Nanobody edits against an alphaproteobacterial arsenate reductase

A methionine, set in a largely helical surface rich in charged residues, marks the site where the starting nanobody is modelled on its target, an arsenate reductase from Alphaproteobacteria. All structures and binding effects described here are computed, not measured.

Target sequence: MTIYGIKNCDTVRKALKWAEEQGIAHEFHDFRKKPVSENRVKRWDEAVGRNKLVNKRGTTYRKLDEDSRAALEAGEPYTMLRDEPTLMKRPIFELSDTIIVGFTASEQCEILGKLK

Starting binder: EVQLVESGGGLVQPGGSLTLSCAASGFSFFFYKMAWYRQAPGKKRELVAGIKNTGRTNYADSVKGRFTISRDNAKNSVYLQMNSLRAEDTAVYYCAARRSLFKDETEYSYWGQGTLVTVSS

Computed backbone of the complex, before any changes:
């Protein structure tokens, strides 16, 4: 299992601690330090949808130029999310062919169900 | 690596027309405002025309109605159609790119090498 996010994010730290406590084999990828590819962002978008993937409540989203915000809402481009990963919700869990976004009790239950 | 490569400059008579092209590579073209600047001998570089990723344009007063900027996002290219050329349009024309992702991004960071346009009888 790979956990994507930003190391200093509270929710990401909680997810990493939870995975350790559950005994789940995992890797962490800080997408601020090492950008993800456009193809990986596209895979995430196709799996969960733009509304789940984009962090509309963040300061990065609020700073967007009006034209850039409209383009992001129209479903393109993945280069924007690659280059400004704080536009994405975190953590993102990648399990084989399954993508899970967020860290509520619902996501935790879904992750444990997939890892049997 | 980022590249902006201008082409289409040359010698033309007054009243003539030229089309300048700028091919861009090495960056996410869609999120950049593109512009043409020019610099005549002994003068400072000045804005000629700009175009946002959405196609919205702006022009210097001296070229309004004579010049048309356009872009093709699929070809990563920007164009300047110059009509009714005058001697004062003689200059080196530069393609420029500015990231236009956030509200506070206002400075052009990438520049081409330039293409010379000479308007002379």
């Amino acid at each position: 299992m790979t956990i994507y996010g930003i190391k200093n994010c509270d929710t990401v730290r909680k997810a990493l601690k939870w995975a350790e406590e559950q005994g789940i084999a995992h890797e962490f990828h800080d997408f601020r330090k090492k950008p993800v590819s456009e193809n990986r962002v596209k895979r995430w978008d196709e799996a969960v949808g733009r509304n789940k993937l984009v962090n509309k409540r963040g300061t990065t989203y609020r700073k967007l130029d009006e034209d850039s915000r409209a383009a992001l809402e129209a479903g393109e481009p993945y280069t924007m999310l690659r280059d400004e990963p704080t536009l994405m919700k975190r953590p993102i869990f990648e399990l084989s062919d399954t993508i899970i976004v967020g860290f509520t009790a619902s996501e935790q239950c879904e992750i444990l169900g997939k890892l049997k | 690596e980022v590249q902006l490569v201008e082409s289409g400059g040359g010698l033309v008579q007054p009243g003539g027309s030229l089309t300048l092209s700028c091919a861009a590579s090495g960056f996410s073209f869609f999120f950049y405002k593109m512009a043409w600047y020019r610099q005549a001998p002994g003068k400072k570089r000045e804005l000629v025309a700009g175009i946002k990723n959405t196609g919205r344009t702006n022009y210097a007063d001296s070229v309004k109605g004579r010049f048309t900027i356009s872009r093709d996002n699929a070809k990563n290219s920007v164009y300047l159609q110059m009509n009714s050329l005058r001697a004062e349009d003689t200059a080196v024309y530069y393609c420029a790119a500015r990231r236009s992702l956030f509200k506070d991004e206002t400075e052009y960071s990438y520049w081409g090498q330039g293409t010379l346009v000479t308007v002379s009888s």

Residues are numbered sequentially along each chain, not by an antibody scheme. At the outset, binder F31 in CDR1 and L101 in CDR3 rest against that methionine, target M80, while CDR2 meets target D67. Each variant is made from the best design so far, the incumbent.

The T54Y variant brings no predicted gain or loss and is set aside. In CDR2, the threonine lies against target D67, whereas tyrosine reaches target S68 and A71, apparently an even trade.

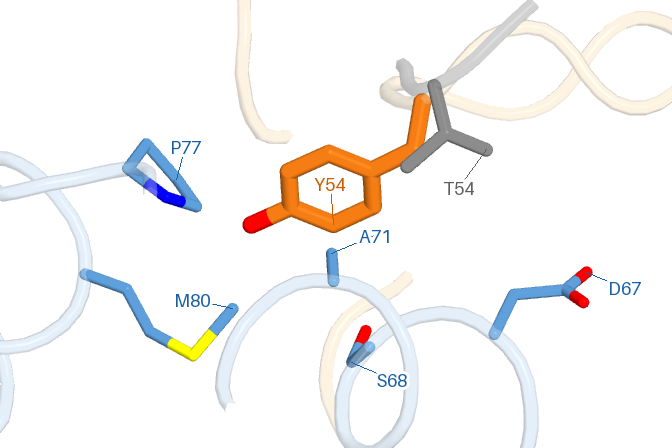
T54Y near target D67, S68 and A71, with the old binder overlaid on the new pose, the old side chain gray, the new one orange and target residues blue. In every panel, a dashed line is a polar contact in that particular model; the text follows the consensus of the predictions, so the two can differ.

If S28A+N53G is engineered into the binder, predicted binding stays about the same, so the starting design stands. S28 in CDR1 only grazes target R82 and D83, and alanine makes no lasting contact. Position 53 in CDR2 holds no steady contact in either form, leaving little to lose.

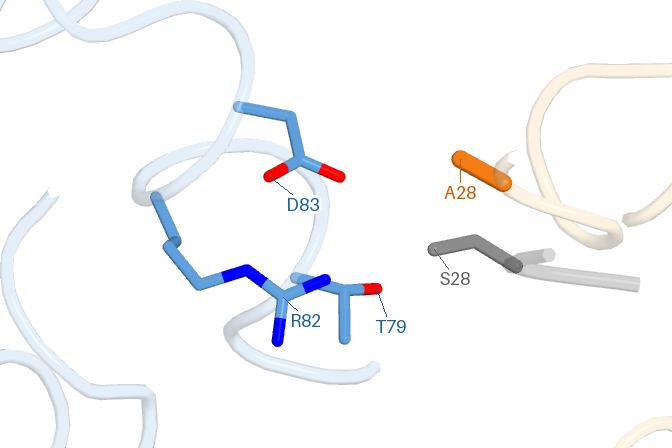
S28A beside target T79, R82 and D83.

Binding-wise, the R99N+L101N variant is predicted to be impaired and is discarded. In CDR3, R99 forms a salt bridge with target E84, and L101 nestles against target L64, M80 and E84. Asparagine supplies neither the charge nor the hydrophobic surface. Either loss could matter, but the variant cannot be placed reliably on the target.

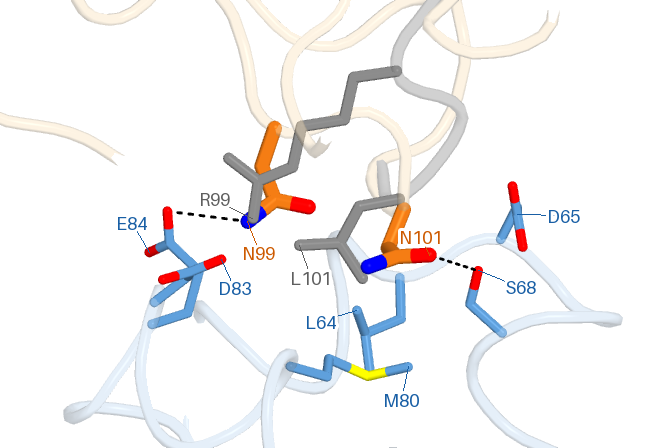
R99N+L101N with target L64, M80 and E84.

The F31N variant is a keeper, predicted to bind the target better. This CDR1 position exchanges packing against target M80 for a hydrogen bond to target D83. Binder K103 also gains contact with target D65, while binder L101 leaves target L64 and E84. An amide can donate a hydrogen bond to a carboxylate, which may suit this acidic edge better than a phenyl ring does.

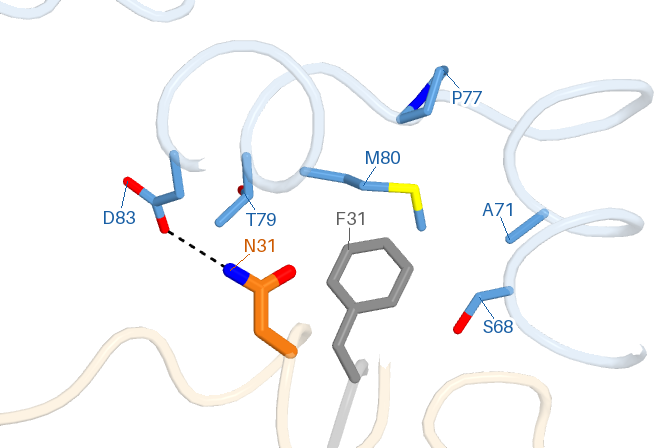
F31N among target T79, M80 and D83.

If K52T+L101Y is built into this new incumbent, the target is expected to find it a looser partner, and neither edit is kept. In CDR2, threonine still touches target D67 but lacks the lysine's salt bridge to target D65. Y101 preserves the backbone hydrogen bonds and adds a hydrogen bond to target D83. Elsewhere, binder S28 loses its bonds to target R82 and D83, and binder R99 its bridge to target E84. New bridges from binder K33 and R56 to target D65 and E66, respectively, seem not to compensate.

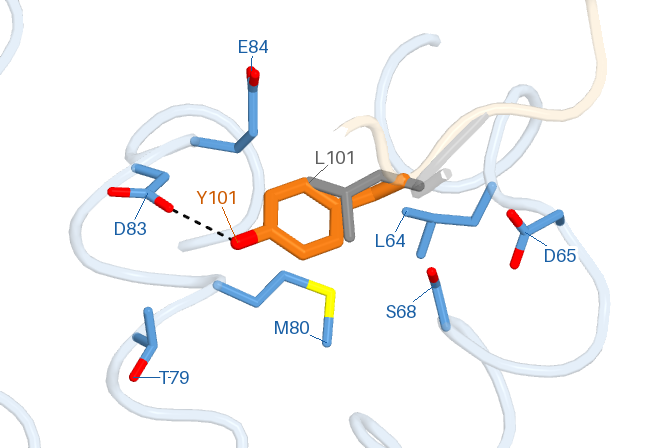
L101Y with target S68, M80, D83 and E84.

Predicted binding is impaired in the F102W variant, which is dropped. The CDR3 phenylalanine sits among target T60, K63, L64 and E84. Tryptophan yields no dependable model of the complex, suggesting that its larger ring fits this space poorly.

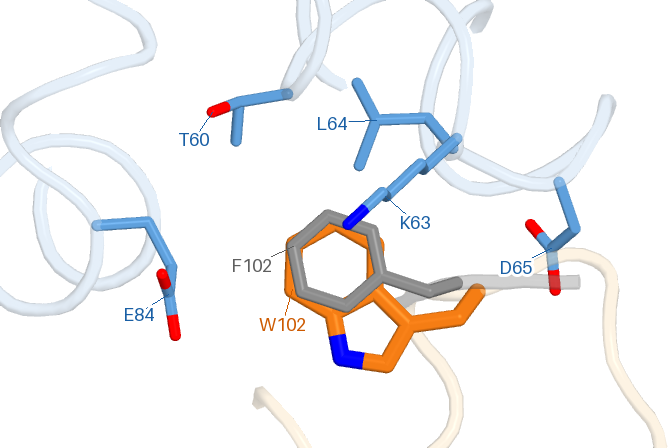
F102W among target T60, K63, L64 and E84.

The S100G+D104G variant is predicted to bind better, and both CDR3 edits join F31N in the incumbent. Position 100 keeps its backbone hydrogen bond to target S68, and position 104 has no stable contact before or after. Binder K33 replaces K52 as the salt-bridge partner of target D65, and binder N53 gains a hydrogen bond to target S68. Glycine may let the loop settle more comfortably, or removing an aspartate may help near an acidic surface, but neither edit is tested alone.

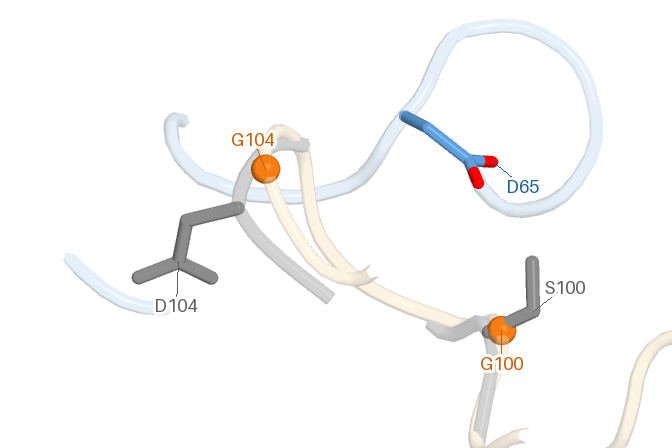
S100G+D104G shown with target D65.

If F30K+L101F is introduced, the modelled binder becomes a far looser partner and is rejected. F30 in CDR1 lies against target A71 and E76, while L101 touches target M80 and hydrogen-bonds through its backbone to target D65 and S68. No trustworthy arrangement emerges for the variant. A charge in place of the ring at 30, or extra bulk at 101, could be responsible.

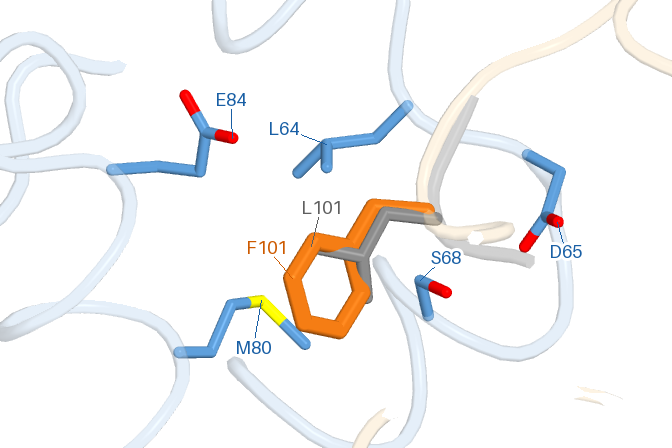
L101F near target D65, S68 and M80.

Binding-wise, the T54R+F102I variant is severely impaired in the prediction and goes no further. In the incumbent, T54 hydrogen-bonds to target D67 and touches target A71. Arginine is much longer, and branched isoleucine cannot reproduce the flat face that F102 presents to target T60, K63, L64 and E84. With the new placement uncertain, both explanations are tentative.

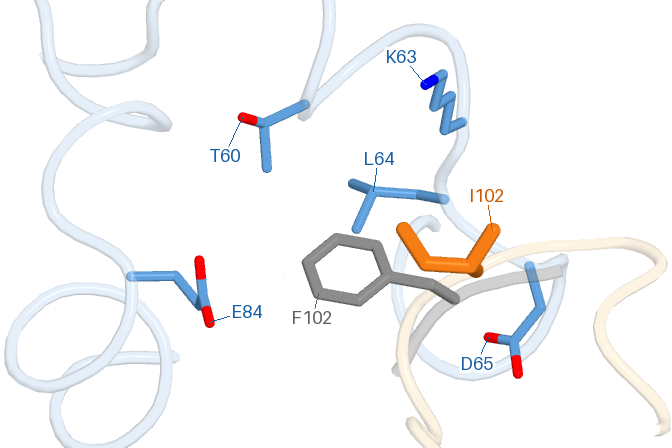
F102I with target T60, K63, L64 and E84.

The R56V+L101Y variant is one to drop, with far worse predicted binding. Valine cannot maintain the salt bridge from R56 in CDR2 to target D67, and tyrosine enlarges the side chain facing target M80. Both are plausible costs, although the variant's own contacts cannot be assigned.

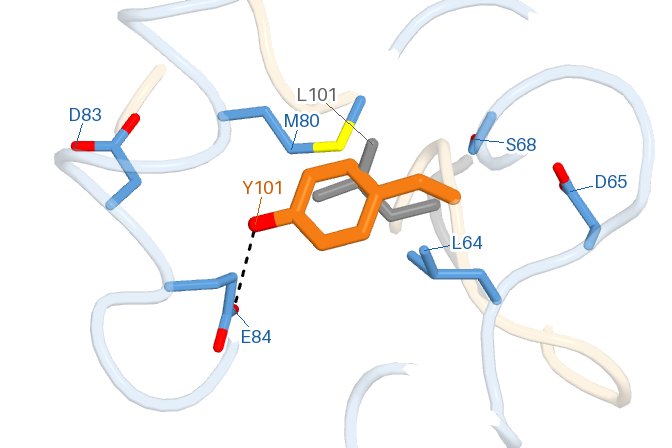
L101Y beside target D65, S68, M80 and D83.

If T54F+K103V is engineered in, the target should, by prediction, find it a looser partner, so the incumbent stays. F54 rests on target A71 and A74 but gives up the hydrogen bond to target D67, and binder N53 loses its bond to target S68. In CDR3, V103 retains the backbone bond to target K63 and the contact with target D65, but no longer reaches target L64. Removing the lysine's positive charge from beside target R69 apparently does not offset these losses.

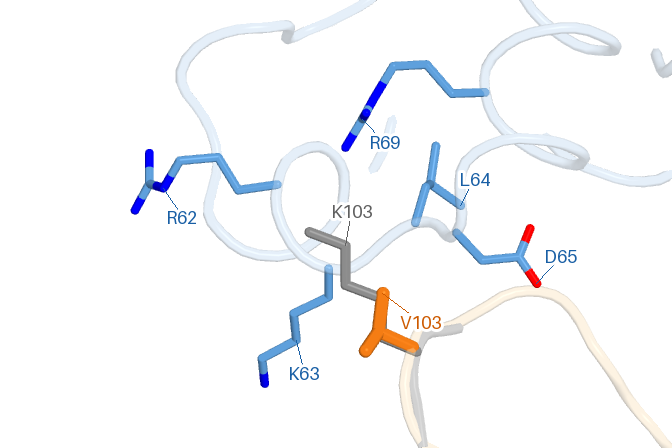
K103V near target K63, L64, D65 and R69.

Computed binding is greatly impaired in the N31Y+L101S variant, and it is discarded. The edits remove the amide that bonds to target D83 and the leucine side chain that covers target M80. Tyrosine may be too large for the first role or serine too small and polar for the second, but no reliable complex is available to distinguish them.

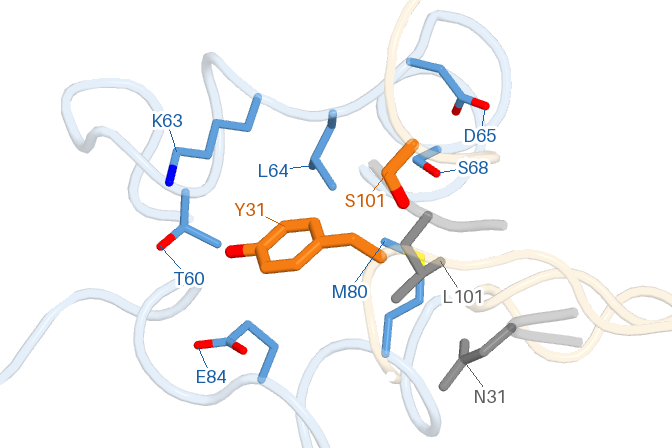
N31Y+L101S with target D65, S68 and M80.

The S109E variant shows neither gain nor loss in predicted binding and is not adopted. This CDR3 position makes no persistent contact as serine or glutamate, so the added charge probably lies too far away to matter.

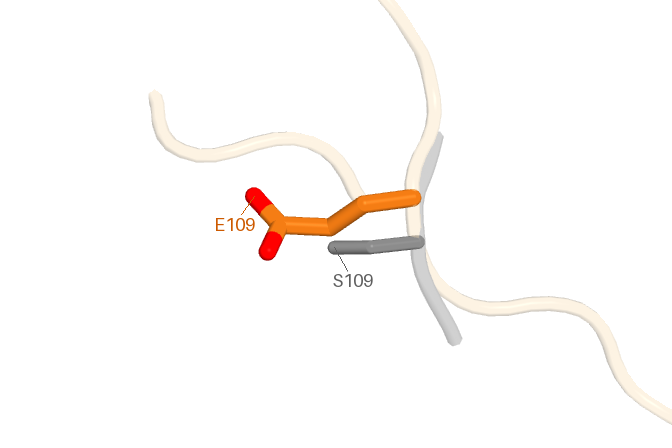
S109E, with no target residue close enough to draw.

If L101Y alone is put into the incumbent, the result is predicted to be a far looser partner, and leucine stays. The tyrosine variant has no convincing placement. Its bulk may disturb the packing against target M80 and the backbone bonds to target D65 and S68. Those bonds survive in the earlier K52T+L101Y variant, so a ring can be accommodated in some settings, though that variant also fares worse.

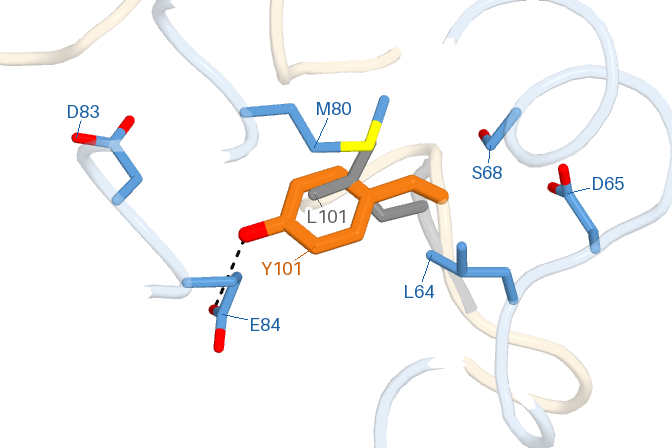
L101Y among target L64, D65, S68 and M80.

Binding-wise, the S28G+T54V variant is predicted to be improved, and it becomes the incumbent. G28 surrenders the serine's hydrogen bonds to target R82 and D83 and merely brushes that region. V54 still leans on target D67, without the threonine's hydrogen bond or its contact with target A71, and binder K33 loses its bridge to target D65. In return, binder F30 and N31 both settle against target T79, and N31 hydrogen-bonds to its backbone. Closer seating of CDR1 may outweigh the lost polar contacts, though the credit cannot be divided between the edits.

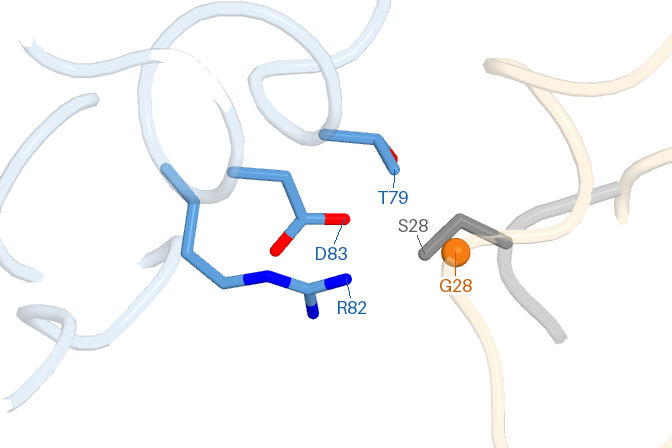
S28G beside target T79, R82 and D83.

The R99I variant leaves predicted binding about level and is not retained. By this stage R99 has no steady target partner, and isoleucine finds none. Binder K103 gains a hydrogen bond to the backbone of target R62, with no evident benefit.

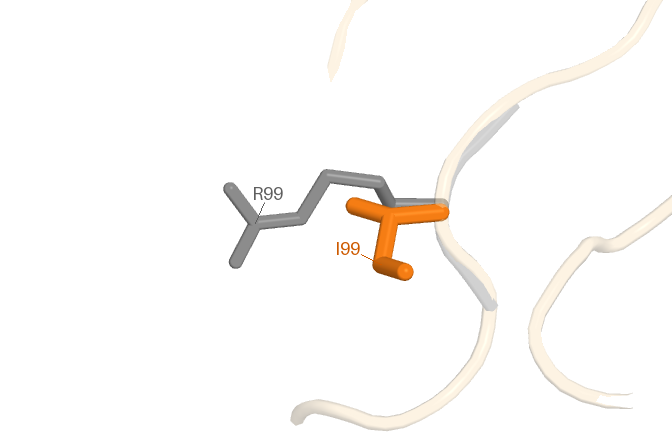
R99I, with no target residue near enough to show.

The best design overall carries S28G+F31N+T54V+S100G+D104G. It is predicted to bind far better than the starting nanobody, and its interface is modelled with moderate confidence.

Final binder: EVQLVESGGGLVQPGGSLTLSCAASGFGFFNYKMAWYRQAPGKKRELVAGIKNVGRTNYADSVKGRFTISRDNAKNSVYLQMNSLRAEDTAVYYCAARRGLFKGETEYSYWGQGTLVTVSS

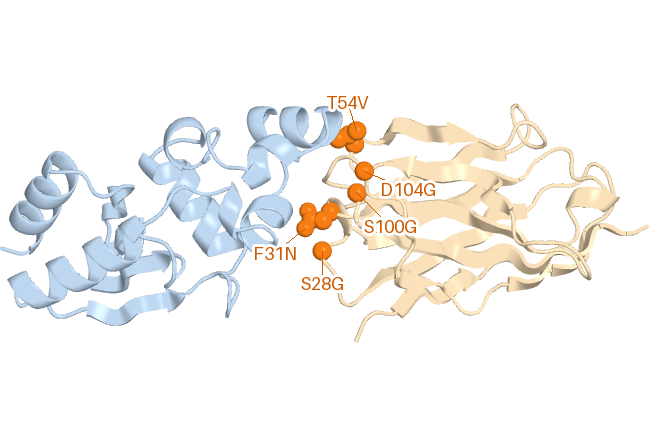
The whole final complex, with the target pale blue, the binder pale orange and side chains that differ from the start as orange spheres.

For this target, the predictions favor a CDR3 whose backbone at positions 100, 101 and 103 hydrogen-bonds to the stretch containing target K63, D65 and S68. Leucine suits binder position 101, against target M80, and phenylalanine suits 102, among target T60, K63, L64 and E84. In CDR1, they favor asparagine at 31, bonding to target T79 and D83, with F30 spread over target E76, P77, T79 and M80. The best design's CDR2 offers K52 and R56 to the acidic patch of target D65 and D67, and N53 to target S68. Support for F30, these basic residues, K103, compact V54 and the glycines at 28, 100 and 104 comes only from contacts and paired edits.

The clearest changes to avoid are larger side chains at binder positions 101 and 102, where L101Y and F102W each weaken predicted binding alone and every paired substitution also loses. Edits confined to positions without steady target contacts, such as binder 109 or, in the final design, 99, offer little predicted return.